Mutating a minibinder against a bacterial YdhG-like protein

The target was a bacterial YdhG-like domain-containing protein, or possibly one domain of it: MVVINTFSDFLAKIDNVNHRERTEAILDWILKTFPNLKPEIKWNQPMFTDHGTYIIGFSTAKKHLAVAPEEVTIAKFSDQIKNSGYSHTKGLFRIGWEQEVDYKLLEEIIKFNIEDKLDTTTFWR

The starting design was a 66-residue minibinder: NNFEDEPMNEPEVIRLAKQLIEQVDDKELIKRLEDIIVELKENPDDAALIFMRFFSVLRKVRAKLQ

This is the structural model for those sequences.
Amino acid sequence: MVVINTFSDFLAKIDNVNHRERTEAILDWILKTFPNLKPEIKWNQPMFTDHGTYIIGFSTAKKHLAVAPEEVTIAKFSDQIKNSGYSHTKGLFRIGWEQEVDYKLLEEIIKFNIEDKLDTTTFWR
Amino acid sequence: NNFEDEPMNEPEVIRLAKQLIEQVDDKELIKRLEDIIVELKENPDDAALIFMRFFSVLRKVRAKLQ
């Protein structure tokens, strides 16, 4: 089994060029907008942590990019997620490959998690 | 950490989660395992992110059973 260790390795496994480019753009945007977040690969999925705690992670599917910011944050932002046109479960929401990326929503979600988890000492909430 | 790199599929995760529910008597962990089973059944295309949560719960369950 080949273990994915970097964002570049993860992105290389995305066969559709448009899906790969969108995913890369989102990951790059996060690194530039939140330079204090640490990029990591865990369980073969790209994610960002802050002081050892999970902030947000991603996976690709045939029809969407899945975004997982933890259940508390999905619940808090559920109206905004719906207003952006995205479906969600309790633990993730989905950006269809044909949908526009709502970077303002992503920014607000990440800012909330960074602030809400300042005193968190565990990987998960 | 080492079990976090092992490949698992949805039926294997569901089967293991059901077995763990029968073995652990921690109400919070049982609820988390039940939620994972439901989410995997309802959202098979997002299994990778759901597995992340399962592996976190699995680590906690294994600590309780040792």

The site centered on the target's strands, which presented Gln45, Met47, Tyr54, Phe58, Ser59, His64, Ala66, Val67, Ala68 and Arg94. Nearby loops supplied Trp43, Thr89, Lys90, Leu92, Trp124 and Arg125, and a helix supplied Glu71. The binder met this surface mainly with its fourth helix, its third helix and the loop between them.

All structures and outcomes here were computed, and none was confirmed by experiment. Each mutant was compared with the current lead, which at first was the starting design.

With Asp45→Met in the binder, the modelled complex seemed about as tightly bound. This loop aspartate only grazed the target's Ala61 and His64, and methionine did likewise while also brushing Arg94. Such a peripheral position apparently had little need of its charge, and the current lead stayed.

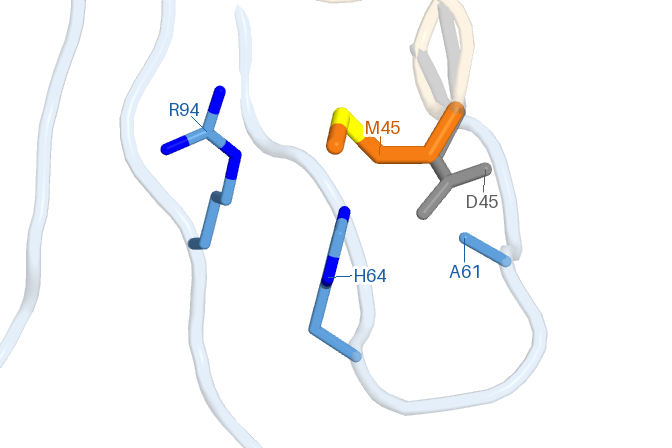
Asp45→Met near the target's Ala61, His64 and Arg94, with the old side chain gray, the new one orange and target residues blue. These views use one predicted model apiece and draw its polar contacts as dashes; the text counts only contacts that most of the models share.

Binding-wise, the Asp46→Asn mutant was predicted to be severely impaired. In the same loop, Asp46 had hydrogen-bonded to the target's His64, rested against Leu92 and formed a salt bridge with Arg94. The mutant could not be placed reliably on the target. Asparagine has nearly the same shape but is neutral, suggesting that the negative charge mattered.

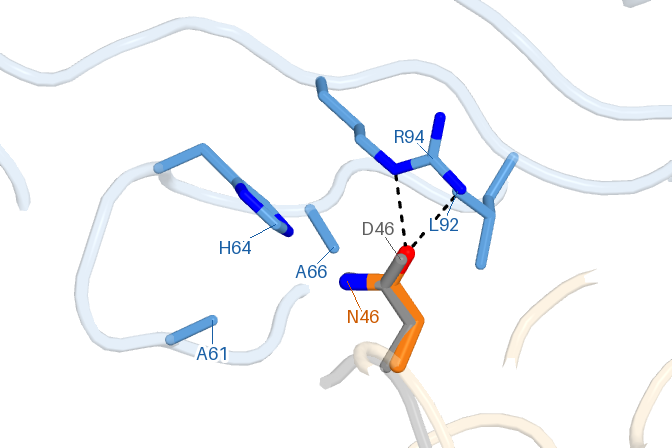
Asp46→Asn with the target's His64, Leu92 and Arg94.

For Glu4→Val, the predicted verdict was neutral. Glutamate in the binder's first helix had lain against the target's Trp43, while the shorter valine made no consistent contact. That interaction seemed dispensable, though removing it earned the mutant no promotion.

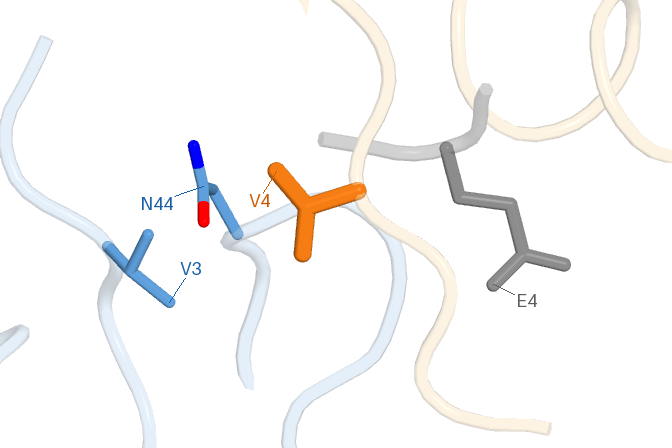
Glu4→Val near the target's Val3 and Asn44, with the old binder overlaid on the new pose.

When Asn43→Arg was applied, modelled binding weakened sharply. The binder's loop asparagine had hydrogen-bonded to the target's Arg94, and the mutant had no dependable pose. A likely reason is that a small hydrogen-bond acceptor gave way to a long, positive side chain facing another positive charge.

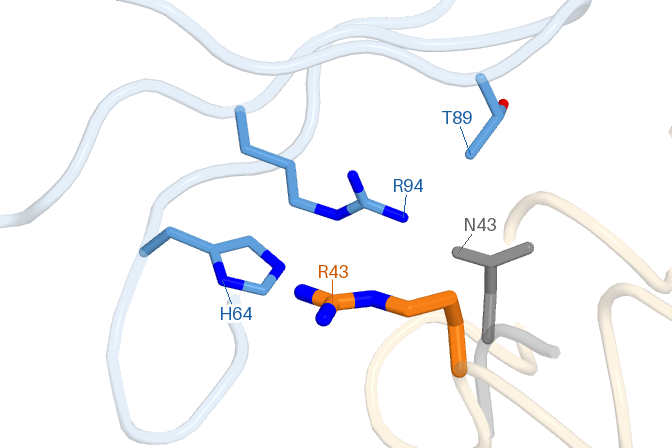
Asn43→Arg with the target's His64, Thr89 and Arg94.

There was reason to expect that Met52→Lys made binding far weaker. From the fourth helix, methionine had nestled among the target's Trp43, Gln45, Met47, Tyr54 and Trp124. No convincing complex emerged with lysine. Although similarly long and flexible, lysine carries a charge that would probably be costly to bury in this largely aromatic, nonpolar pocket.

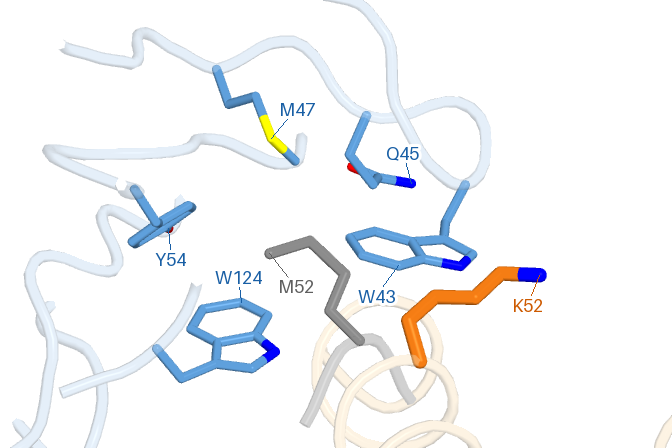
Met52→Lys among the target's Trp43, Gln45, Met47, Tyr54 and Trp124.

Asp46→Leu came out as a large predicted loss, and its position on the target was left uncertain. Leucine might suit the neighboring target Leu92, but it cannot reproduce aspartate's hydrogen bond to His64 or salt bridge to Arg94. As with asparagine, the missing charge offered a plausible explanation.

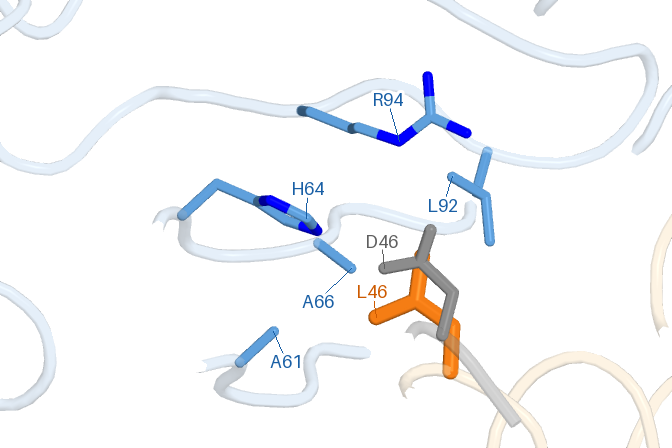
Asp46→Leu with the target's His64, Leu92 and Arg94.

With Phe55→Gln, the complex seemed about as tightly bound in the prediction. Glutamine in the fourth helix leaned on the target's Trp43 as phenylalanine had, although the binder's Glu4 lost touch with that tryptophan. An aromatic ring appeared unnecessary here, and the starting design remained the current lead.

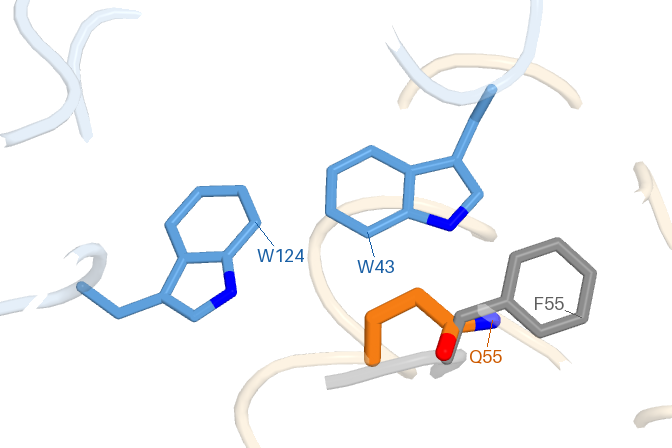
Phe55→Gln beside the target's Trp43 and Trp124.

In predicted binding, the Ala48→Pro mutant was greatly improved, and it became the current lead. Both residues sat against the target's Gln45, so the new contacts lay elsewhere: the binder's Arg32 formed a salt bridge with Glu71, and its Leu49 reached Val67. Position 48 lies at the start of the fourth helix, where proline's constrained backbone often fits well. It may have steadied the helix in a way that seated the surrounding side chains better.

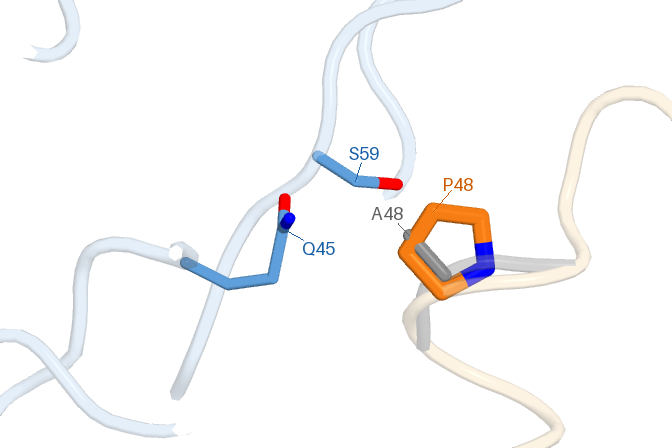
Ala48→Pro beside the target's Gln45 and Ser59.

For Arg32→Lys, made on this proline-bearing lead, the computed verdict was neutral. Lysine kept the salt bridge from the third helix to the target's Glu71. Either long, positive side chain seemed adequate, and the current lead retained arginine.

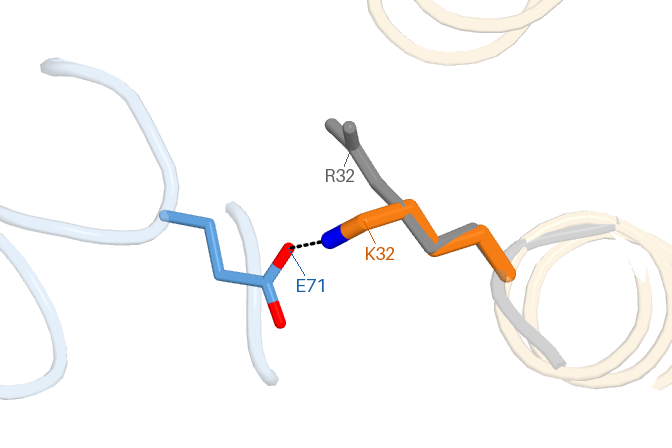
Arg32→Lys with the target's Glu71.

When Arg53→His was applied, the predicted hold on the target weakened greatly. Arginine in the fourth helix had both pressed against the target's Glu71 and formed a salt bridge with it. Histidine still touched Glu71 but offered a hydrogen bond instead. It is shorter and usually uncharged, so the result suggested that polarity alone could not replace the charge pair.

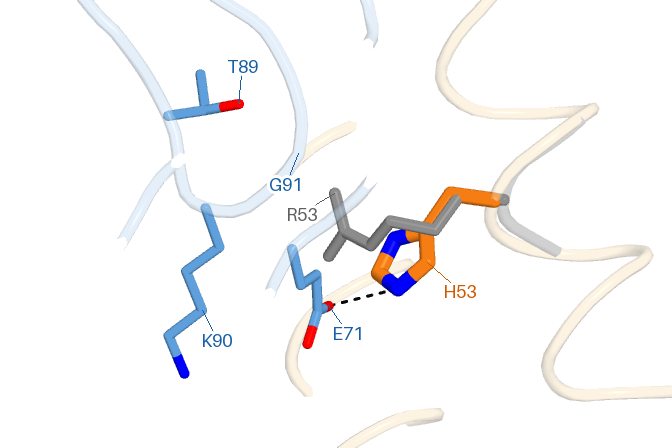
Arg53→His with the target's Glu71, Thr89, Lys90 and Gly91.

Ser56→Phe was expected to make binding much weaker. Like serine, phenylalanine contacted the target's Trp124 from the fourth helix, but the binder shifted. Its Asp35 came away from the target's Lys90, its Leu49 left Val67, and its Lys60 lost a hydrogen bond to the backbone of Arg125. The ring was probably too bulky to fit without displacing the binder.

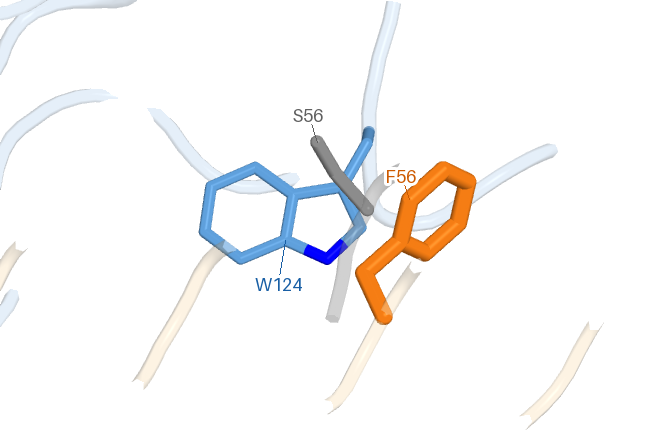
Ser56→Phe beside the target's Trp124.

Leu49→Pro registered as a heavy loss in modelled binding. Leucine had reached from the fourth helix across the target's Phe58, Ser59, Ala66, Val67, Ala68 and Leu92. Proline kept only Ser59 and Leu92, and a new backbone hydrogen bond from the binder's Pro48 to Gln45 did not compensate. The compact ring likely left this hydrophobic patch poorly filled.

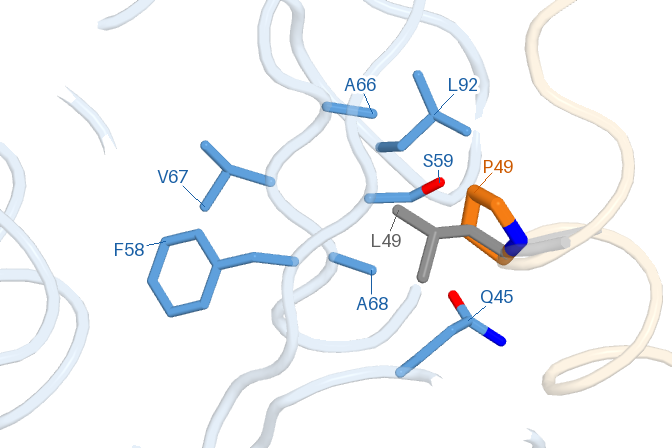
Leu49→Pro with the target's Phe58, Ser59, Ala66, Val67, Ala68 and Leu92.

With Leu49→Ile, the predicted complex seemed far more loosely bound. Isoleucine retained much of leucine's footprint but missed the target's Val67 and Leu92. The binder also lost the Arg32 salt bridge to Glu71, the Asp35 contact with Lys90 and the Lys60 hydrogen bond to Arg125. These side chains are isomers, so the likely issue was shape: isoleucine branches closer to the backbone.

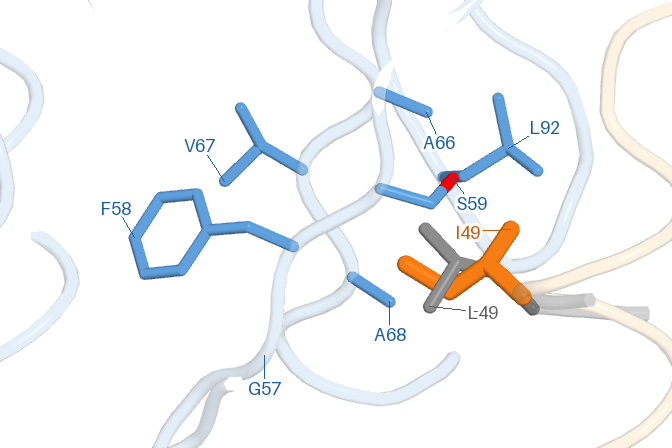
Leu49→Ile with the target's Phe58, Ser59, Ala66, Val67, Ala68 and Leu92.

The Asp46→Ile mutant was badly impaired in predicted binding and yielded no trustworthy pose. Isoleucine offers nothing to replace aspartate's polar links to the target's His64 and Arg94. Asparagine, leucine and isoleucine differ in shape and polarity, but all lack the negative charge, which made that the simplest shared explanation.

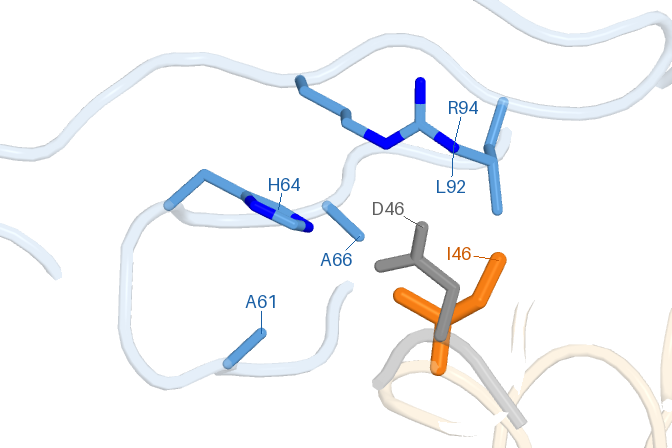
Asp46→Ile with the target's His64, Leu92 and Arg94.

For Leu49→Met, the computed verdict was unfavorable, though less so than for proline or isoleucine. Methionine kept the target's Phe58, Ser59 and Ala68 and picked up Gln45, but gave up Ala66, Val67 and Leu92. Its flexibility may have softened the mismatch. Still, no replacement reached Val67 or covered the patch as leucine did, and the current lead stayed.

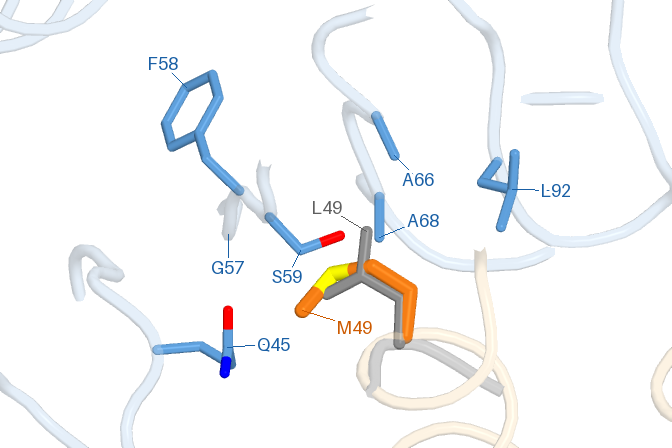
Leu49→Met with the target's Gln45, Phe58, Ser59, Ala66, Ala68 and Leu92.

When Pro7→Leu was applied, modelled binding strengthened, and this mutant became the current lead. Neither residue at this loop position made lasting contact with the target in these complexes. However, the binder's Asp5 gained a hydrogen bond to the target's Trp43, and its Met8 settled against the same residue. Removing proline's backbone constraint may have let the N-terminal segment rearrange, an indirect effect.

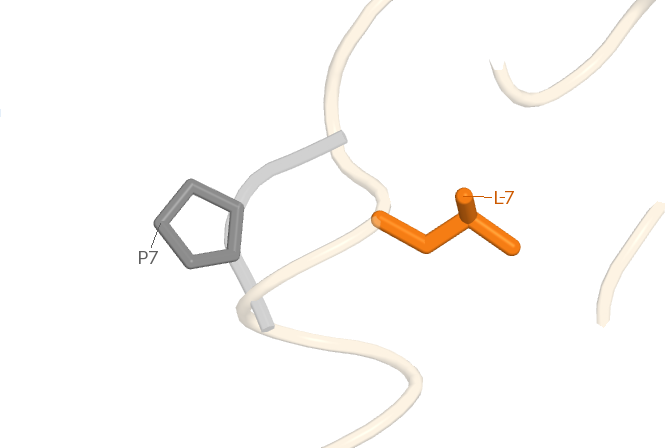
Pro7→Leu with the old binder overlaid on the new pose and no target residue close enough to show.

The best design overall carried Ala48→Pro and Pro7→Leu. It had a confidently modelled interface and was predicted to bind far better than the start: NNFEDELMNEPEVIRLAKQLIEQVDDKELIKRLEDIIVELKENPDDAPLIFMRFFSVLRKVRAKLQ

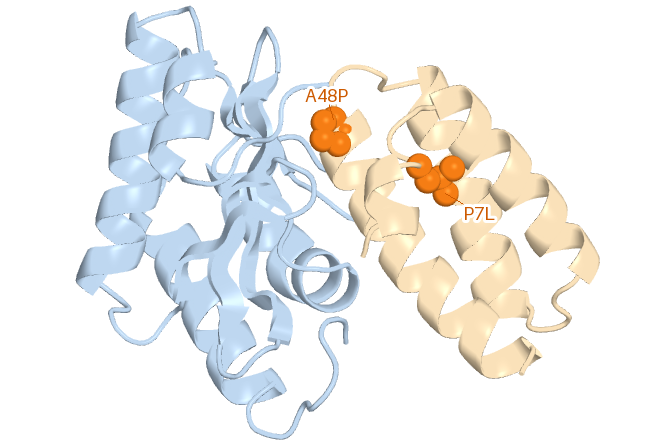
The final complex, with the target pale blue, the binder pale orange and the mutated Leu7 and Pro48 side chains as orange spheres.

Against this target, the predictions favored a precisely shaped nonpolar core: leucine at binder position 49 over the target's Phe58, Ala66, Val67, Ala68 and Leu92, and an uncharged methionine at 52 in the pocket lined by Trp43, Met47, Tyr54 and Trp124. Around it they favored matching polar partners, with the binder's Asp46 facing His64 and Arg94, Asn43 facing Arg94, and Arg53 facing Glu71. They also preferred a small residue at 56, proline at 48 and leucine over proline at 7, the last two probably for their effects on the backbone.

Binder positions 4, 45 and 55 tolerated the substitutions tried, and 32 accepted either arginine or lysine. The predictions argued against removing the charge at 46 or 53, placing a positive side chain at 43 or 52, crowding the target's Trp124 from 56, and assuming that another hydrophobic residue could stand in for Leu49.